Interviewer: What is the target?

Designer: A CarD family transcriptional regulator from Clostridium, possibly just one domain of it. The binder is a 64-residue miniprotein.

Interviewer: Here is the target sequence: MVINEQKVFVPNYGAGIMTKVEDSKSYDVNKKYVNIFILIDNINLYIPEDRLLDYRIRNITSKENLDKAFDIIKSKPQTIEKKWSKRYKKNNDKIKEGDFFQMCEVIRDLYYLKSKGTIPPGERRILDKVENMVGSEIALLLGIKIEAALGEIRKLGK

And the starting binder: MAKFSEEEIESILRHAIKQAKKRKDKGGPSKVRVILFDDNGYTLSFTADIDNMKFSVLSEEKLQ

Structure prediction before any mutation:
Amino acid sequence: MVINEQKVFVPNYGAGIMTKVEDSKSYDVNKKYVNIFILIDNINLYIPEDRLLDYRIRNITSKENLDKAFDIIKSKPQTIEKKWSKRYKKNNDKIKEGDFFQMCEVIRDLYYLKSKGTIPPGERRILDKVENMVGSEIALLLGIKIEAALGEIRKLGK
Amino acid sequence: MAKFSEEEIESILRHAIKQAKKRKDKGGPSKVRVILFDDNGYTLSFTADIDNMKFSVLSEEKLQ
């Protein structure tokens, strides 16, 4: 069931606001679209309503989860895969899944690696992507600008 | 391969323009990106410039 102006997270795209498209025309009278306005890059997604679960679109996290998220990002990782190719795939899989806490774990791991030295350009791109994904969700949750949310996340990596 | 009808595209574009005008009235950008998904995971992408009422179609036929 879609509630109008619902705050959602779309894996690979980030947090956004979902609304029903009431006046869409379709050959199939049961085919209804939602619009999702993605905060990152101002992208407007139009998705058939019955496909939302297939794309793992979820409600944004709750404010109660923010302390846990920040604790995850600040924490020392238990283990980090040493082979770059396996680590790269594992982190991309977590981002593709789009779970809030799993994305925080990606940030934690990459901040830890960055603190021990430089990270490869591919992992730097992953870090930028996952920071923006988590940052957009926090920004929407708290009603702040993405840049402010990114600032709070990046403080944790010092 | 499923395709979008002209009526679907027109309806969605009309909705996207209306939403973009609302955002622009509040200081939002004049250029917007629209990605339309079909039932089979294929997409059609556009950019719109509401100041000039122009649309540029960037066909992206496969999403996954």

Where is the site?

Designer: It centres on the target's strand around Asn44, Leu45 and Tyr46. The binder's first strand pairs with it through backbone hydrogen bonds, while its helix lies against target Tyr33, Tyr46 and nearby loops. All structures and binding changes here are computed predictions, not measurements.

Interviewer: In the first trial, would you keep the binder's Ala48→Gly replacement or drop it?

Designer: Keep it; predicted binding improves, making this the current lead. Neither residue, in the binder's second strand, steadily touches the target, and binder Glu7 even loses a hydrogen bond to target Tyr27. The contacts don't explain the gain.

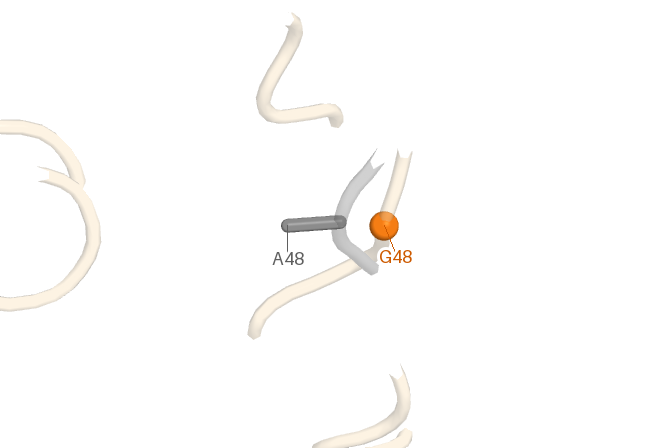
Ala48→Gly, with no target residue near enough to draw; close-ups show old side chains gray, new ones orange and target residues blue. Throughout, dashed lines are the polar contacts of just the one model drawn; the text goes by what most predictions agree on, which may be fewer bonds.

Interviewer: What is the expected effect of Glu7→Tyr/Val34→His?

Designer: It is expected to diminish binding. On the binder's helix, Tyr7 finds target Lys25 and Val29, where glutamate had no steady partner. On its strand, His34 meets target Asn44 instead of Tyr46, and binder Ala16 also stops packing against Tyr46. Uncovering that ring may be the cost, though either replacement could contribute.

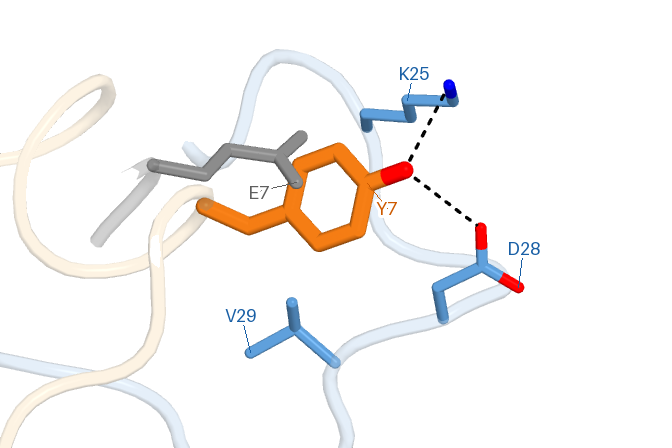
Glu7→Tyr near target Lys25, Asp28 and Val29, with the old binder laid onto the new pose.

Interviewer: Would Ser11→Tyr/Leu63→Trp strengthen the grip?

Designer: No, predicted binding stays roughly where it was, so the current lead stands. Binder Ser11 only grazes a target loop, whereas tyrosine rests against Val21, Ser24 and Tyr27 and hydrogen-bonds to Glu22's backbone. Binder Trp63 adds target Tyr13 to leucine's Tyr55 contact. More contact needn't mean a better interface.

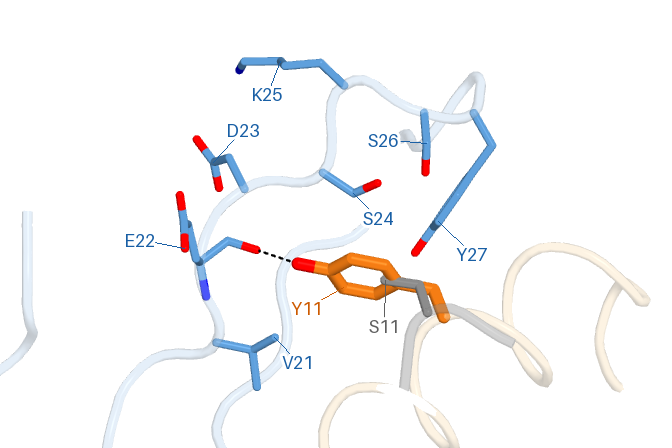
Ser11→Tyr beside the target stretch from Val21 to Tyr27.

Interviewer: Keep or drop Asp49→Tyr/Asp51→Lys?

Designer: Either way; predicted binding doesn't shift, and the pair isn't carried forward. These binder positions, in the second strand and a loop, lack steady target contacts before and after, which may be why removing two negative charges matters little.

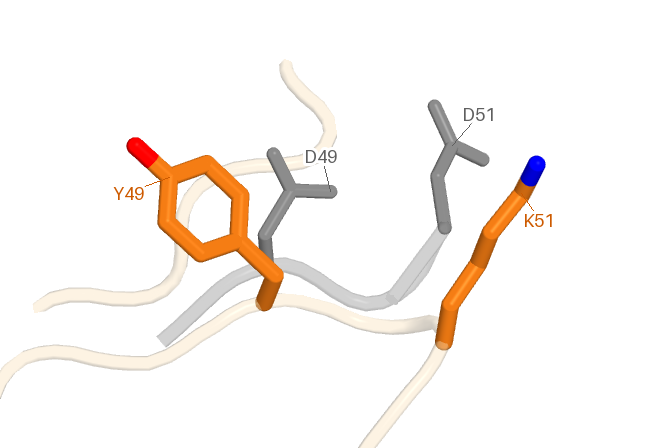
Asp49→Tyr/Asp51→Lys, with no target residue close enough to draw.

Interviewer: What should we expect from Asp38→Asn/Leu63→Val?

Designer: Enhanced binding in the prediction, so this becomes the current lead. Binder position 38, on the pairing strand, still just brushes target Pro48 and Tyr55, and the smaller Val63 retains leucine's contact with Tyr55. Removing a negative charge in the region of target Asp50 might help, but the contacts are unchanged and neither replacement can take sole credit.

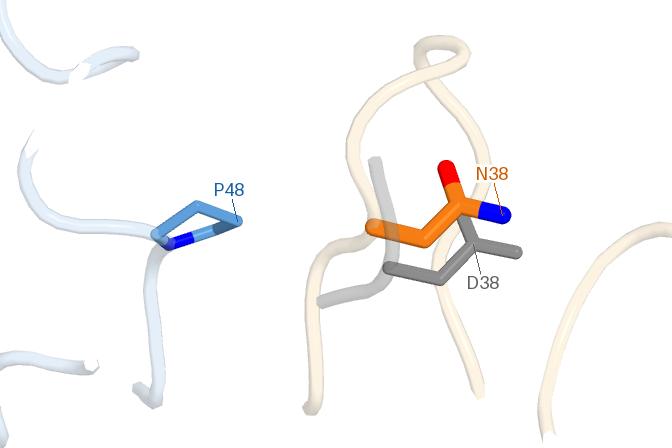
Asp38→Asn beside target Pro48.

Interviewer: Would Arg23→Asp/Pro29→Asn tighten the binder's hold?

Designer: No, the modelled hold weakens. Arg23 reaches from the binder's helix to lie against target Phe37 and hydrogen-bond to Asn44; the short aspartate does neither. Binder Asn29 also gives up proline's faint contact with target Asn42. Losing arginine's reach seems the likelier cause, though replacing a rigid loop proline could matter too.

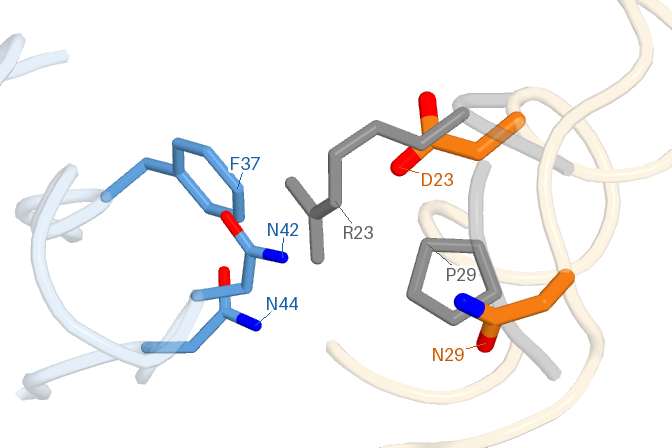
Arg23→Asp/Pro29→Asn with target Phe37, Asn42 and Asn44.

Interviewer: Would you keep Arg33→Lys/Thr47→Val?

Designer: Predicted binding is about the same, so the current lead stays. On the binder's pairing strand, Lys33 loses arginine's hydrogen bond to the backbone of target Asp41, but still leans on Ile43 and bonds to Asn44 through its own backbone. Binder position 47 has no steady target contact with either residue.

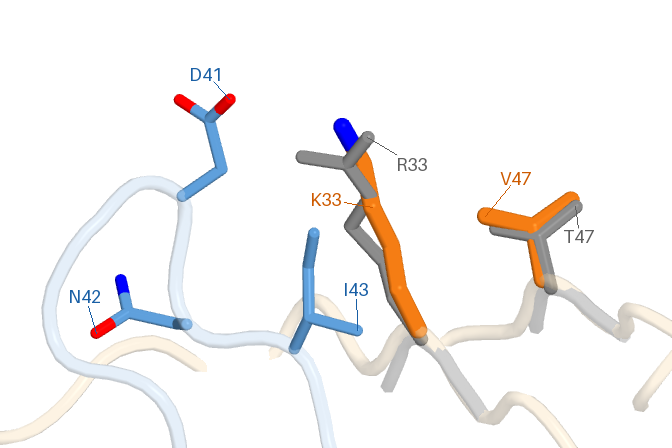
Arg33→Lys/Thr47→Val, shown with target Asp41, Asn42 and Ile43.

Interviewer: What is the expected effect of Gly27→Ser/Met53→Lys?

Designer: It is expected to enhance binding, and it becomes the current lead. Neither binder position, one in a loop and one in the third strand, holds a target contact before or after. An effect on the binder's own fold is possible, but the contacts offer no explanation.

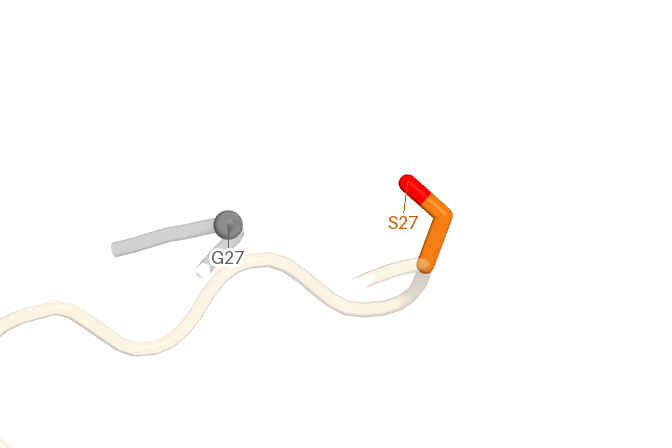
Gly27→Ser, with the old binder laid onto the new pose and no target residue near enough to draw.

Interviewer: Would Ser11→Ala strengthen the grip?

Designer: No, the predicted grip hardly moves, and serine stays. Alanine on the binder's helix touches target Tyr27, where serine skims Asp23, Ser24 and Lys25. The hydroxyl appears dispensable.

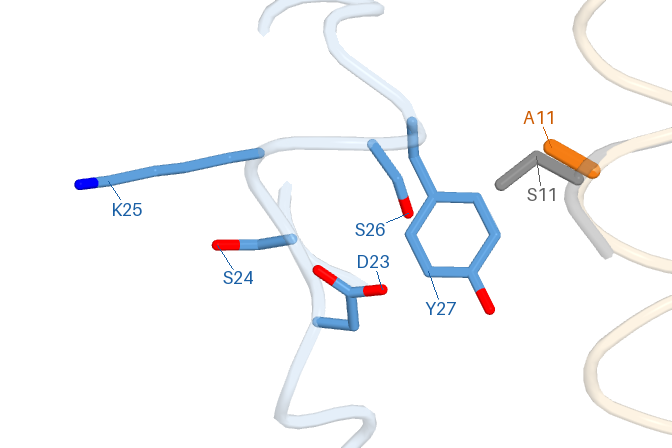
Ser11→Ala alongside target Asp23 through Tyr27.

Interviewer: And Ser11→Ala/Ser56→Glu, keep or drop?

Designer: Either way; computed binding holds level, and we move on without it. This time binder Ala11 has no steady partner, suggesting its contact with target Tyr27 is marginal. Position 56, in the binder's third strand, makes no lasting target contact as serine or glutamate.

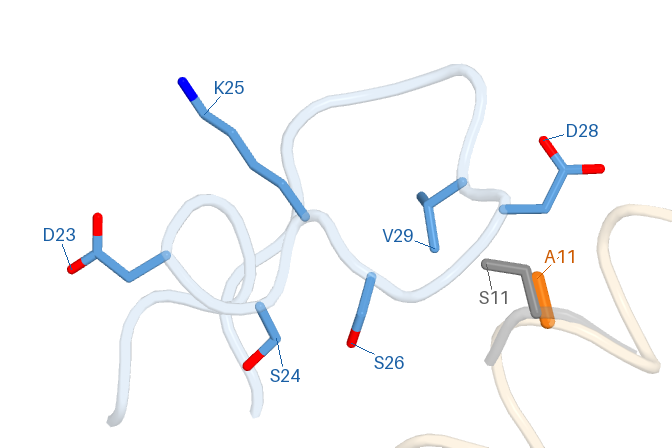
Ser11→Ala near target Asp23, Ser24, Lys25 and Ser26.

Interviewer: What do you expect from Arg33→Lys alone?

Designer: Essentially no effect on predicted binding, so arginine remains. Both residues rest on target Ile43 and make the same backbone bonds to Asn44. Lysine offers a similar long, charged side chain, and backbone bonds need no particular tip.

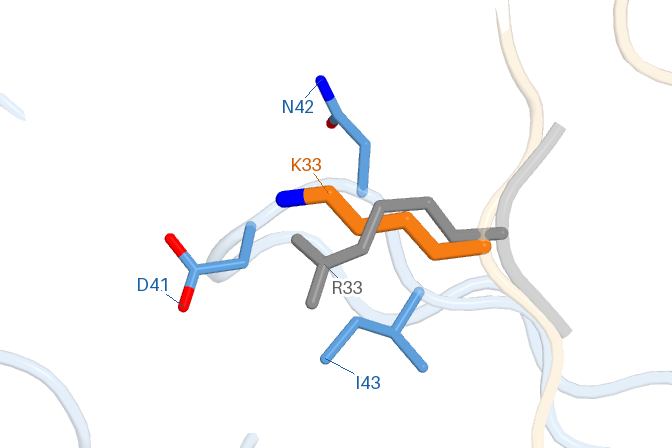
Arg33→Lys next to target Asp41, Asn42 and Ile43.

Interviewer: Would Arg33→Tyr/Phe37→Met improve the grip?

Designer: No, it weakens the predicted grip. The binder's Tyr33 preserves arginine's contacts. Binder Phe37, further along the strand, nestles among target Tyr13, Leu45, Tyr46, Ile47 and Tyr55; methionine keeps the backbone pairing but stops packing on Tyr46. Binder Ile35 and Val63 also lose target Tyr13 and Tyr55 respectively, and binder Glu8 loses its salt bridge to target Lys31. A flexible chain may organise this patch less well than a flat ring, though the two replacements aren't separated.

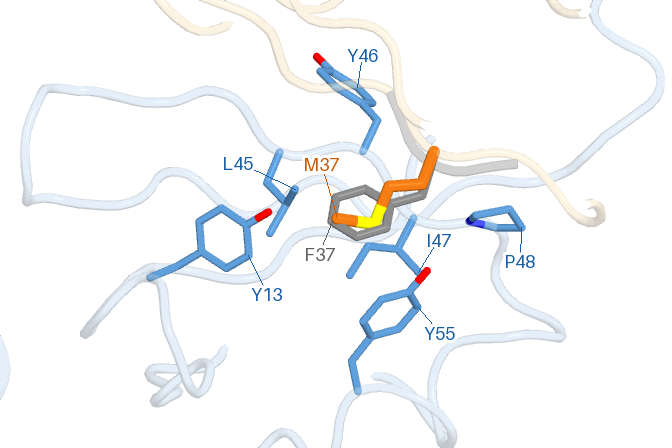
Phe37→Met among target Tyr13, Leu45, Tyr46, Ile47 and Tyr55.

Interviewer: Keep or drop Gly28→Asn?

Designer: It makes little difference to predicted binding, and the current lead keeps glycine. This binder loop position has no steady target contact either way and seems to tolerate a side chain.

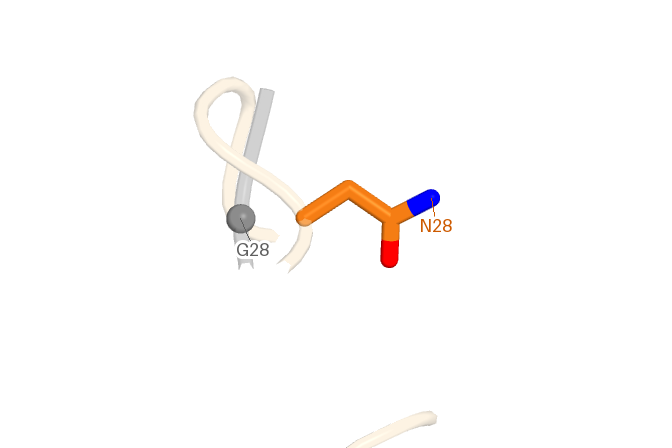
Gly28→Asn, with no target residue within drawing range.

Interviewer: What is the expected effect of Glu7→Met/Phe37→Arg?

Designer: It is expected to diminish binding sharply. In the current lead, binder Glu7 lies against target Tyr27 and binder Phe37 fills the hydrophobic patch. The variant can't be placed reliably, so its contacts are unknown. Putting a charge against target Leu45 and Ile47 is the likelier culprit, but that is an inference.

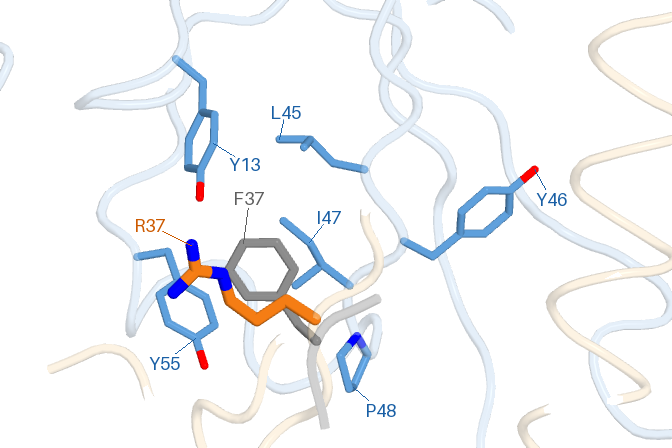
Phe37→Arg near target Tyr13, Leu45, Ile47 and Tyr55, with the variant laid onto the earlier design's pose.

Interviewer: Would Arg33→Gln/Phe37→Tyr strengthen the hold?

Designer: No, the predicted hold is weaker. Binder Gln33 retains arginine's contacts, while binder Tyr37 keeps most of phenylalanine's but loses target Tyr13. The added hydroxyl may fit poorly in this greasy patch, although losing arginine's charge could also count.

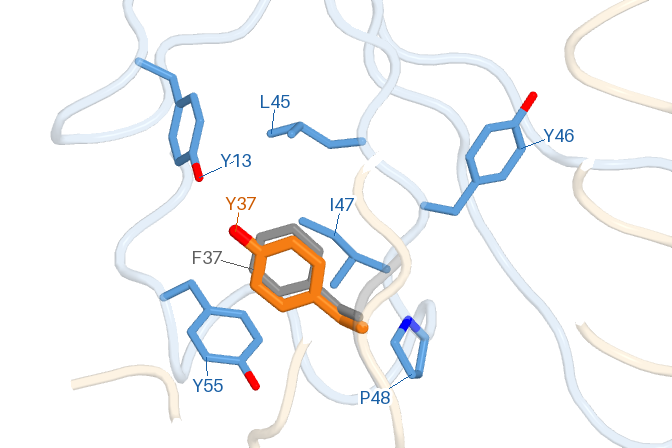
Phe37→Tyr with target Tyr13, Leu45, Tyr46, Ile47 and Tyr55.

Interviewer: Would you keep Ile12→Leu/Asn38→Asp?

Designer: Drop it; predicted binding suffers. Leu12 on the binder's helix touches target Tyr33 and Tyr46 as isoleucine does, but binder Leu36 shifts from Tyr33 to Tyr46. Binder Asp38 gains a backbone hydrogen bond to target Tyr55 while restoring the negative charge removed earlier. That fits a preference for asparagine, but altered packing could equally be responsible.

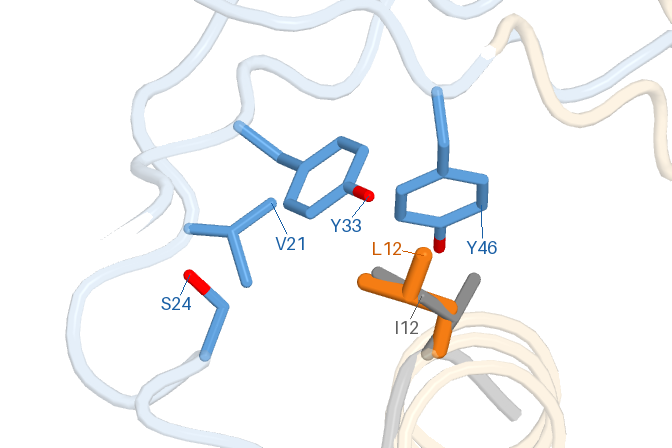
Ile12→Leu with target Val21, Ser24, Tyr33 and Tyr46.

Interviewer: What should we expect from Ala16→Val/Val34→Tyr?

Designer: A large drop in predicted binding. Binder Ala16 and Val34 both sit against target Tyr46, which also hydrogen-bonds to Ala16's backbone. Val16 has no steady contact, and Tyr34 meets target Asn44 instead. The helix's contacts rearrange: binder His15 loses its hydrogen bond to Tyr46, and new bonds from Ser11 and His15 don't compensate. The larger side chains probably crowd the space around Tyr46.

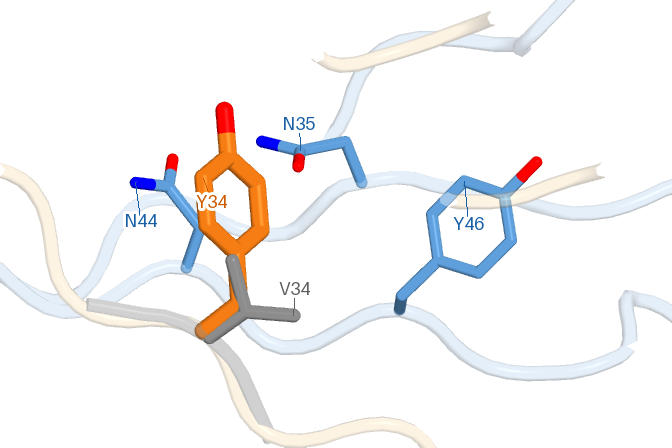
Val34→Tyr near target Asn35, Asn44 and Tyr46.

Interviewer: Which design comes out best overall?

Designer: The one carrying Gly27→Ser/Asp38→Asn/Ala48→Gly/Met53→Lys/Leu63→Val. Its predicted binding is far better than the start's, with a confidently modelled interface. Its sequence is: MAKFSEEEIESILRHAIKQAKKRKDKSGPSKVRVILFNDNGYTLSFTGDIDNKKFSVLSEEKVQ

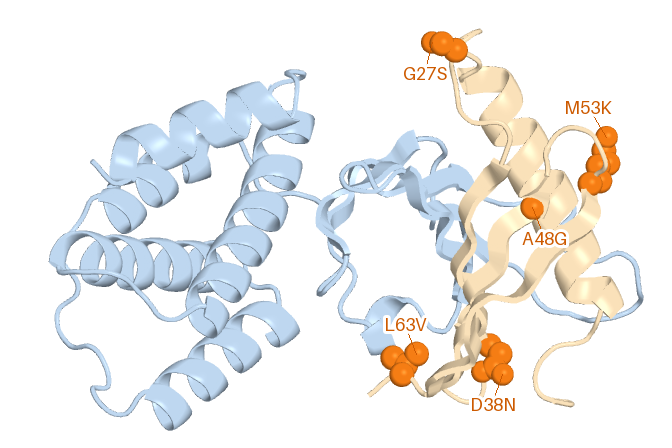
The final complex, with the target pale blue, the binder pale orange and side chains that differ from the start as orange spheres.

Interviewer: So what does this target want from a binder?

Designer: The predictions favor a strand that pairs with target Asn44 and Tyr46 through binder positions 33, 35 and 37. Hydrophobic Ile35 covers target Tyr13, Ile43 and Leu45, and phenylalanine looks best at 37: variants with methionine, tyrosine or arginine all fare worse, though each carries a second replacement.

Around target Tyr46, they favor compact Ala16 and Val34, with Ile12 and His15 completing the enclosure. A long Arg23 reaches target Phe37. Binder position 33 accepts arginine or lysine, and position 11 is forgiving. Neutral Asn38 with Val63 is favored as a pair, while the other gains arise, unexplained, away from the interface.

Going by these predictions, avoid bulk at binder positions 16 and 34, charge or a hydroxyl at 37, and a short acidic residue at 23.